Minibinder variants against a bacterial polyketide cyclase

Target polyketide cyclase: MSVEQVVRGFIEQVRSGKSPELSAQYLAPVVIAHQIVSGVSEAIERTPENYRLHVEEFLEAYGSYELLIEEFLVQDEKVYVRWRQEGRHVGNILGYEPTGLKLSTVGSAVYRVSGNKIVEYWIQQENQGLLNQLEANLEQFS

Starting minibinder, 81 residues: MSFKYTEEDREKAIRKKFDEKELDELLKNIEGIGNITLKDGIYEVSFKDKDGNIYIYDLNKEEFKKFLDLAFKYLAPQLNQ

A model of the two together, with the target as the first chain:
């Protein structure tokens, strides 16, 4: 598989929530996942199994969400992906009880591929928009 | 990242008055946020730390926004994929 095919397959099959059980086809046994925040970034270790479980948590929170790729740029061993996620508030998110209302989130990541597997990524999630939606939806029900 | 708690847990919880510096210090050890309810302009918010302590705050809107900013600083990695 090309670098592009690895990352596109991962996004469309695993990150999308459609087939999280396929995580080992795209993820190395250990993946370094950088959580990019202002100041100091934090890295965690992902495995195919703990990533699958993480996606299943998203399915529990957002339901069968839709993941729309808005940008996909390949250079050498790295791929930049920017996406929009459209789901519904069906589980508890950050303490907010489910409302059934639509939730839209956006994010981006750079994935590094080696040996036909993702080995490292740097992810940024836009979270203030999510928090604003959760607060506004809560006010709608109070 | 989020947790459910029982009425018994609620009875054992530590109710605190909002203090931004104290809250920031407590949230460094956050394990998860409990339910958020809004009634008559007051947000009741709880969180659990890694030692099992549960804290409950009754916050106005401005305090609630500060609570989320502080809690998010320590929980943000769990929101990312």
């Amino acid at each position: 598989m090309s670098v592009e095919q690895v990352v596109r397959g991962f996004i469309e099959q695993v990150r999308s929530g459609k087939s999280p059980e396929l995580s080992a086809q795209y993820l190395a046994p250990v993946v370094i996942a950088h959580q990019i925040v202002s100041g100091v970034s934090e890295a965690i270790e992902r495995t195919p199994e703990n990533y699958r479980l993480h996606v299943e948590e998203f399915l529990e929170a957002y339901g069968s969400y839709e993941l729309l790729i808005e940008e996909f740029l390949v250079q050498d061993e790295k791929v930049y992906v920017r996406w929009r996620q459209e789901g519904r508030h069906v589980g508890n998110i950050l303490g907010y009880e489910p409302t059934g209302l639509k939730l839209s989130t956006v994010g981006s990541a750079v994935y590094r591929v080696s040996g036909n597997k993702i080995v490292e990524y740097w992810i940024q999630q836009e979270n203030q928009g999510l928090l604003n939606q959760l607060e506004a939806n809560l006010e709608q029900f109070s | 990242m989020s947790f459910k708690y029982t009425e018994e847990d609620r009875e054992k919880a530590i109710r605190k008055k909002f203090d931004e510096k104290e809250l920031d210090e407590l949230l460094k050890n956050i394990e998860g946020i409990g339910n958020i309810t809004l009634k008559d302009g007051i947000y009741e918010v709880s969180f659990k730390d890694k030692d099992g302590n549960i804290y409950i705050y009754d916050l106005n809107k401005e305090e609630f926004k500060k609570f989320l900013d502080l809690a998010f600083k320590y929980l943000a990695p769990q929101l990312n994929q």

The target site includes a loop from Asn92 to Glu97, a helical stretch from Asn127 to Glu139, and a region where strand residues such as Gln35 and Ile123 meet helical His54 and Phe58. All structures and binding effects here come from computation, not measurement. Each variant is built on the incumbent, the best design so far, and compared with it.

The first mutation is Phe72 to Met, in binder helix 3: predicted binding improves greatly. The starting design has no reliable placement, whereas Met72 settles against target Leu94, Asn127 and Leu131. A flexible hydrophobic chain may fit here better than a rigid ring. This variant becomes the incumbent.

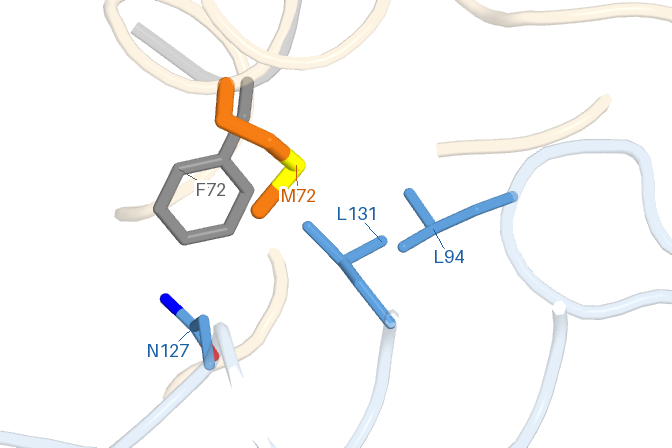
Phe72 to Met by target Leu94, Asn127 and Leu131, with the old side chain gray, the new one orange and target residues blue. Only one of the repeated predictions is pictured each time, with dashes for its possible hydrogen bonds; only those that persist from model to model count as bonds in the text.

With Asn80 to Ile and Gln81 to Phe, in the binder's tail, predicted binding stays about the same. Side-chain hydrogen bonds to target Gln35 and Arg15 give way to wider packing, including on target Gln125 and Val55, perhaps an even trade. Neither mutation is kept.

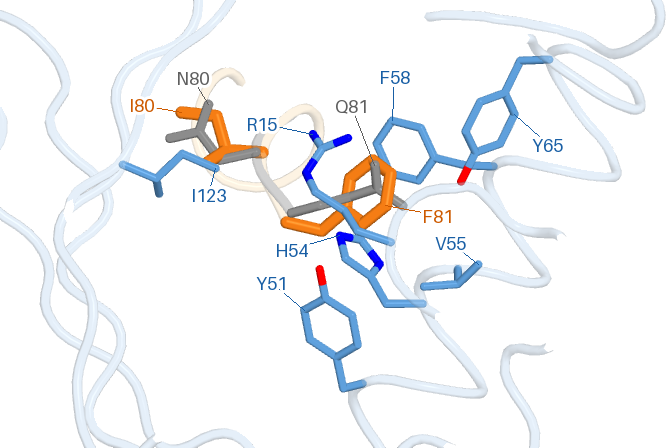
Asn80 to Ile and Gln81 to Phe, with target residues including Arg15, Tyr51, His54 and Ile123.

Computed for Gln78 to Tyr, in helix 3: essentially unaltered binding. Glutamine only grazes target His54, and the ring adds no more than a brush with target Glu42. The incumbent stays.

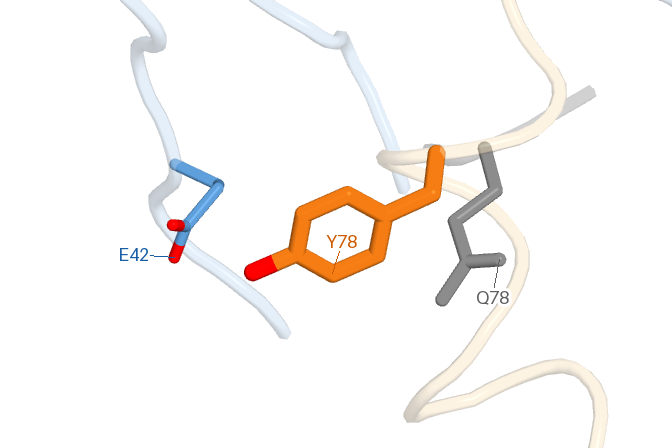
Gln78 to Tyr, with target Glu42.

Next is Pro77 to Lys, in helix 3: predicted binding worsens. Proline rests against target Gln35 and Glu42. Lysine forms a salt bridge with that glutamate, but binder Leu79 loses its backbone hydrogen bond to target Gln125, which may outweigh the gain. Proline stays.

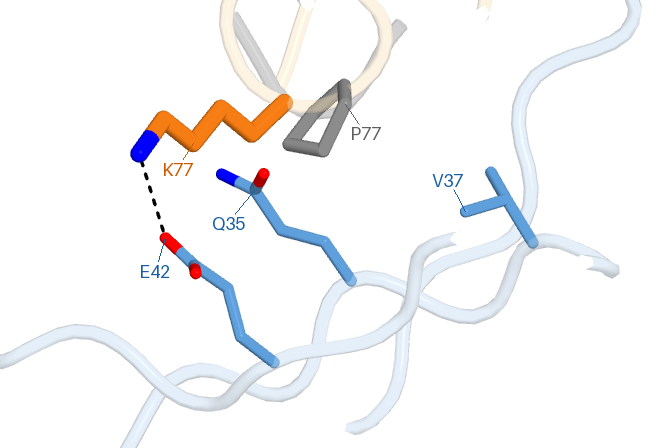
Pro77 to Lys, with target Gln35, Val37 and Glu42.

With Phe64 to Asn, in helix 3, the binder is expected to bind less avidly. The ring's contact with target Tyr96 disappears, the binder shifts, and its Ile33 leaves target Leu94 and Gly95. A hydrophobic residue here may help keep the binder seated. The mutation is dropped.

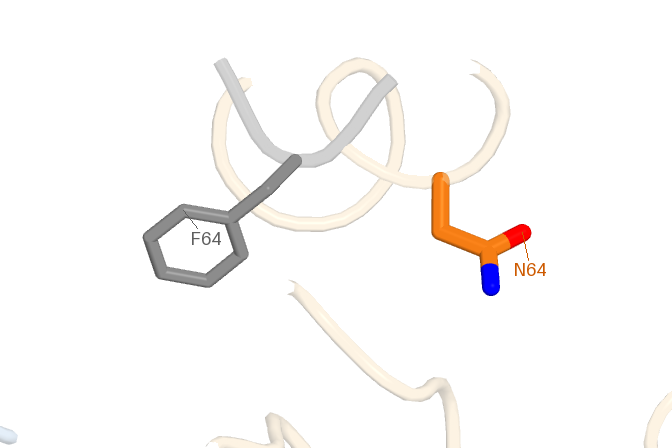
Phe64 to Asn, with the old binder laid onto the new pose.

Computed for Ala76 to Glu, in helix 3: little change in binding. Alanine hardly reaches target Val37 and Asn127, while glutamate meets both and hydrogen-bonds to the latter. The cost of stripping water from a charge may cancel the benefit. Alanine stays.

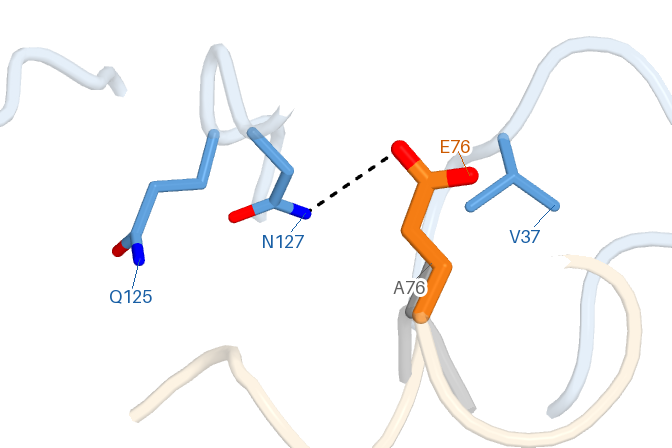
Ala76 to Glu, with target Val37, Gln125 and Asn127.

For Phe64 to Asp, predicted binding worsens sharply. Again the contact with target Tyr96 goes, the pose moves, and binder Ile33 comes off the target loop. A charge probably suits this hydrophobic position even less than a neutral amide does. The incumbent stands.

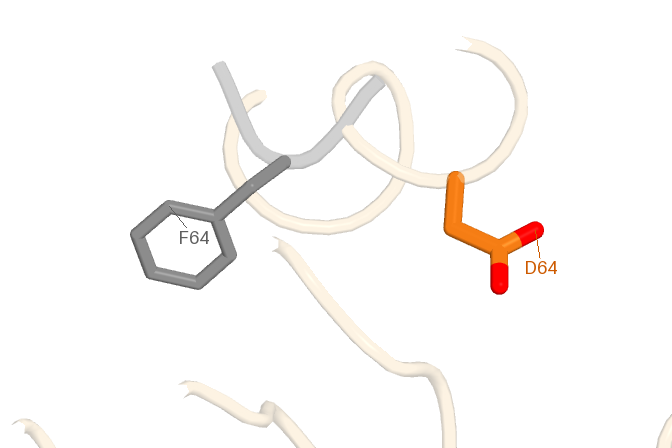
Phe64 to Asp, with the old binder superposed on the new pose.

With Tyr43 to Asn, in strand 2, the binder is expected to bind far less avidly. Tyrosine hydrogen-bonds to target Glu135 and lies against target Leu138. Asparagine is probably too short for either job, and the variant cannot be placed with confidence. Tyrosine stays.

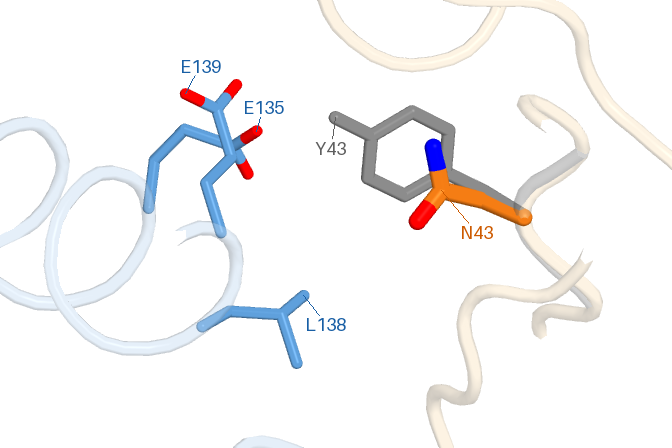
Tyr43 to Asn, laid onto the earlier design's pose, with target Glu135, Leu138 and Glu139.

Computed for Asn35 to Arg, in strand 1: much tighter binding. Asparagine's hydrogen bonds to target Asn92 and Glu97 go, while packing against Glu97 remains. Elsewhere, binder Pro77 gains target Val37 and binder Phe64 eases off target Tyr96. A positive charge near the glutamate may help, but no salt bridge appears, and the contacts do not explain so large a gain. This is the new incumbent.

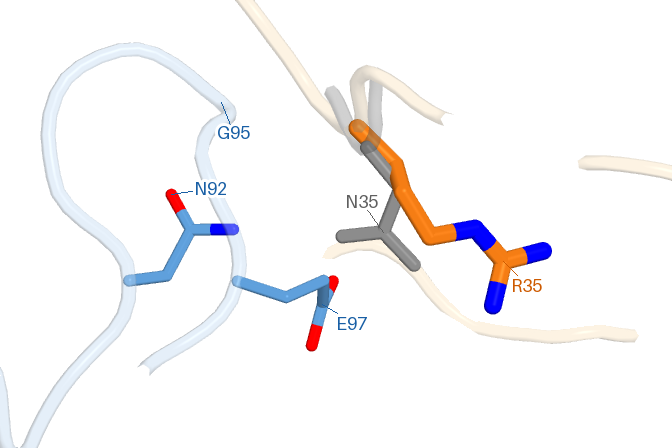
Asn35 to Arg, with target Asn92, Gly95 and Glu97.

Pro77 to Lys returns on this background: predicted binding holds. Position 77 trades target Val37 for Glu42, and binder Arg35 gains a salt bridge to target Glu97. Binder Leu79 already lacks its bond to target Gln125, which may be why lysine now costs little. It is not kept.

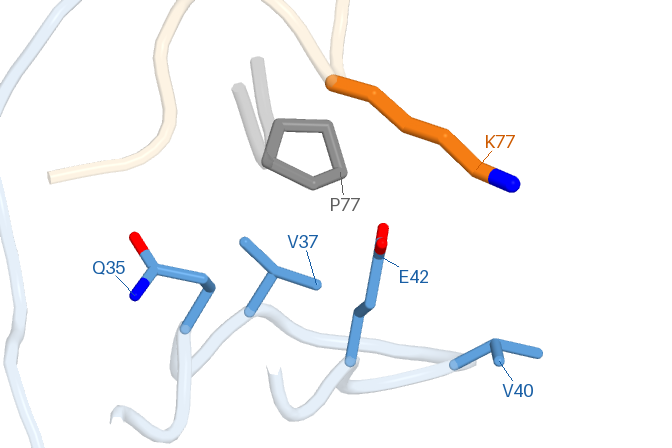
Pro77 to Lys, with target Gln35, Val37, Val40 and Glu42.

With Phe64 to Leu and Gln78 to Tyr, the binder is predicted to bind more avidly. Leucine stays hydrophobic and, like the ring it replaces, only skims target Tyr96. Position 78, previously without a steady partner, now leans on target Ile44, and the tail gains hydrogen bonds to target Gln35 and Tyr51. Tyr78 alone is neutral on an earlier incumbent, so neither mutation can take sole credit. Both carry forward.

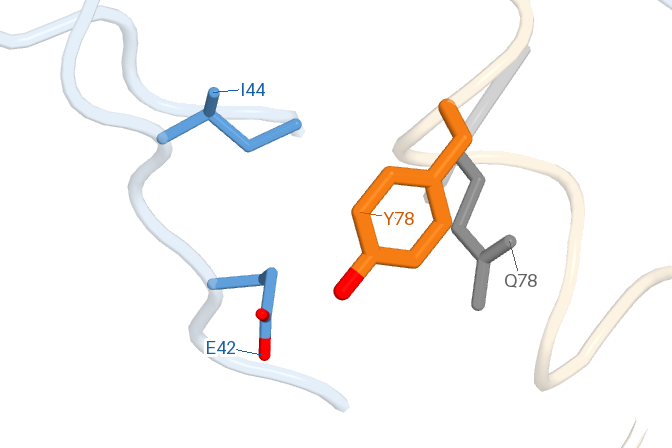
Gln78 to Tyr, with target Glu42 and Ile44.

Computed for Ile33 to Tyr, in strand 1: much weaker binding. Isoleucine sits against target Leu94 and Gly95. Tyrosine covers more of that loop and hydrogen-bonds to its backbone, but binder Pro77 and Tyr78 lose their hold on target Val37, Glu42 and Ile44. The extra bulk may unseat helix 3. Isoleucine stays.

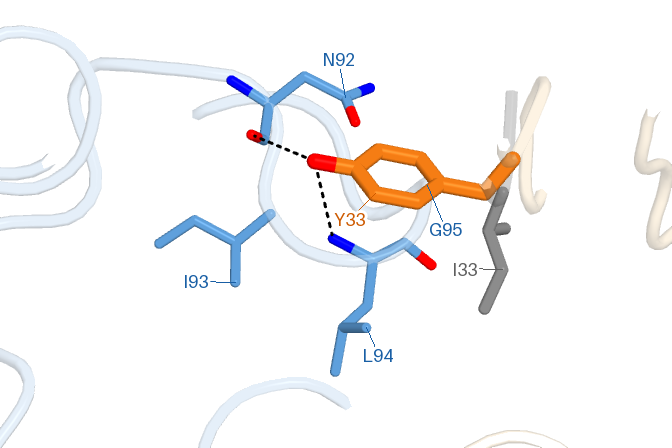
Ile33 to Tyr, with target Asn92, Ile93, Leu94 and Gly95.

For Ser2 to His, in the N-terminal loop, predicted binding holds. Serine has no lasting target contact. Histidine reaches target Glu57 while binder Pro77 loses target Glu42, possibly an even exchange. The incumbent stays.

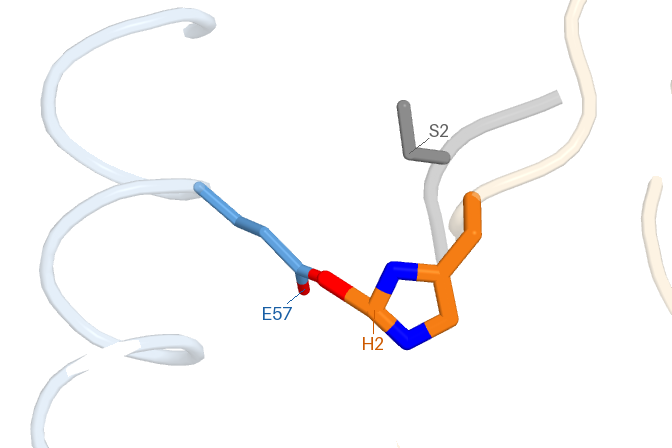
Ser2 to His, with target Glu57.

With Arg35 to Lys, the binder is expected to bind less avidly. Both side chains lie against target Glu97, but binder Pro77 and Tyr78 now lose target Val37 and Ile44. Charge alone seems insufficient, and arginine's reach or flat guanidinium group may matter. Arginine stays.

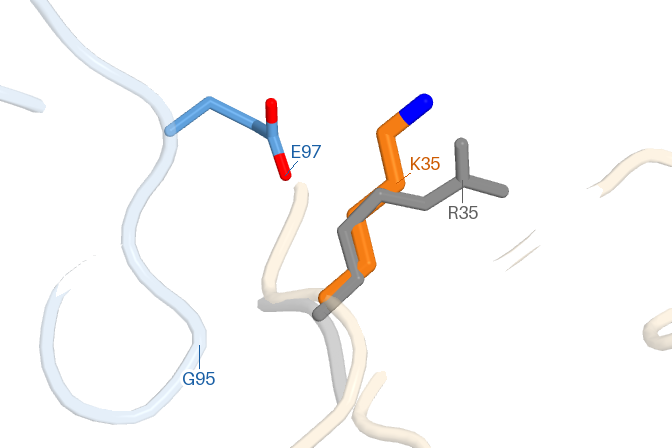
Arg35 to Lys, with target Gly95 and Glu97.

Computed for Tyr78 to Arg: about the same binding. Packing against target Ile44 gives way to a faint touch on target His54, while binder Met72 regains target Leu131. The ring's contact therefore looks dispensable, though the incumbent keeps it.

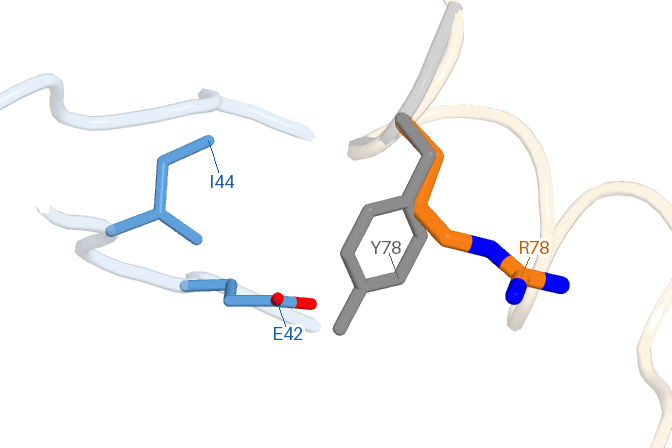
Tyr78 to Arg, with target Glu42 and Ile44.

Next come Ile33 to Tyr and Asn80 to Pro together: predicted binding worsens greatly. Tyr33 still meets target Leu94 and Gly95. Position 80 loses its hydrogen bonds to target Gln35, Arg46 and His54 and moves against target Phe58 and Tyr62. Tyr33 alone is already very costly, so proline's share is unclear. Neither is kept.

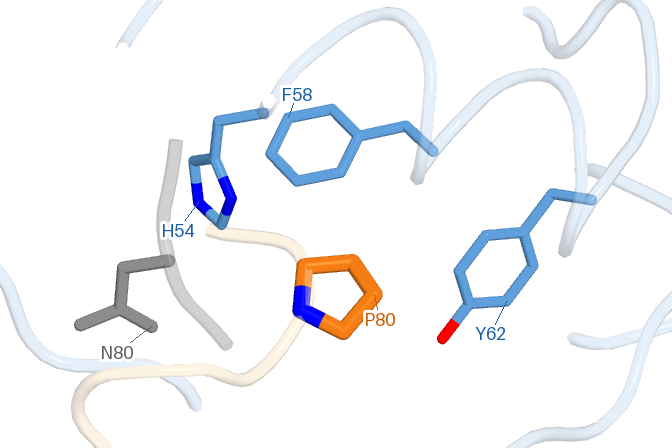
Asn80 to Pro, with target His54, Phe58 and Tyr62 and the old binder laid onto the new pose.

With Ile33 to Asn, the binder is predicted to bind far less avidly. Hydrogen bonds to target Asn92 replace the packing against target Leu94 and Gly95, and apparently cannot make up for that nonpolar fit. The incumbent stands.

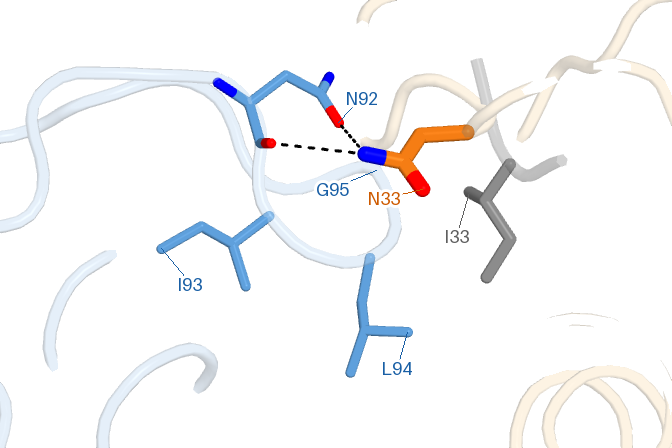
Ile33 to Asn, with target Asn92, Ile93, Leu94 and Gly95.

Computed for Gly34 to Glu, in strand 1: essentially unaltered binding. Either residue hydrogen-bonds to target Asn92 through its own backbone, and the added side chain finds no target partner, which probably explains the tolerance. Glycine stays.

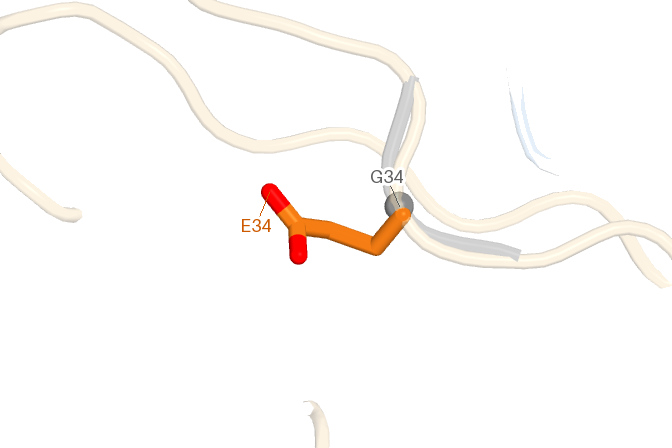
Gly34 to Glu, with no target residue near enough to draw.

For Arg35 to Ser with Leu79 to Trp, predicted binding holds. Serine gives up target Glu97. In helix 3, where leucine meets only target Leu94, tryptophan also spreads over target Phe58, Tyr62, Ile93 and Leu130. That hydrophobic contact may offset the loss of arginine, but neither mutation is tested alone, and neither is kept.

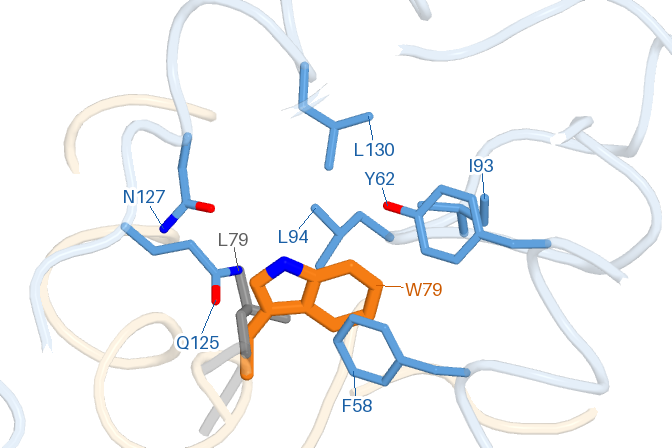
Leu79 to Trp, with target residues including Phe58, Tyr62, Ile93, Leu94 and Leu130.

The best design overall carries Asn35 to Arg, Phe64 to Leu, Phe72 to Met and Gln78 to Tyr. It has a confidently modelled interface and is predicted to bind far better than the start.

Final sequence: MSFKYTEEDREKAIRKKFDEKELDELLKNIEGIGRITLKDGIYEVSFKDKDGNIYIYDLNKEELKKFLDLAMKYLAPYLNQ

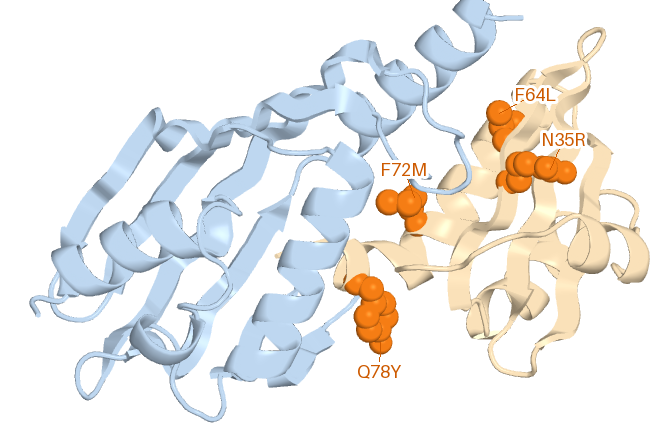
The final complex, with the target pale blue, the binder pale orange and side chains that differ from the start as orange spheres.

The predictions favor a binder that holds the target loop around Leu94 with medium-sized hydrophobic side chains, Ile33 and Met72, and sets Arg35 beside target Glu97. The backbones of binder Gly34 and Ile36 hydrogen-bond to the same loop. At the target helix they favor a long aromatic residue with a hydroxyl, Tyr43, which in the final design meets target Leu138 and hydrogen-bonds to Glu139. Binder Leu38 adds packing there, and binder Lys61 forms salt bridges with target Glu135 and Glu139. Binder position 64 does best as Leu or Phe, despite little direct contact.

The binder's tail, Asn80 and Gln81, hydrogen-bonds to target residues including Gln35, Arg15 and Tyr51, though a hydrophobic pair does about as well. Binder positions 2, 34, 76 and 78 tolerate the replacements tried. The predictions disfavor Tyr or Asn at 33, Asn or Lys at 35, Asn at 43, Asn or Asp at 64, and Phe at 72, while Lys at 77 is neutral at best. They also give little reward for an extra hydrogen bond or salt bridge that comes at the expense of existing contacts.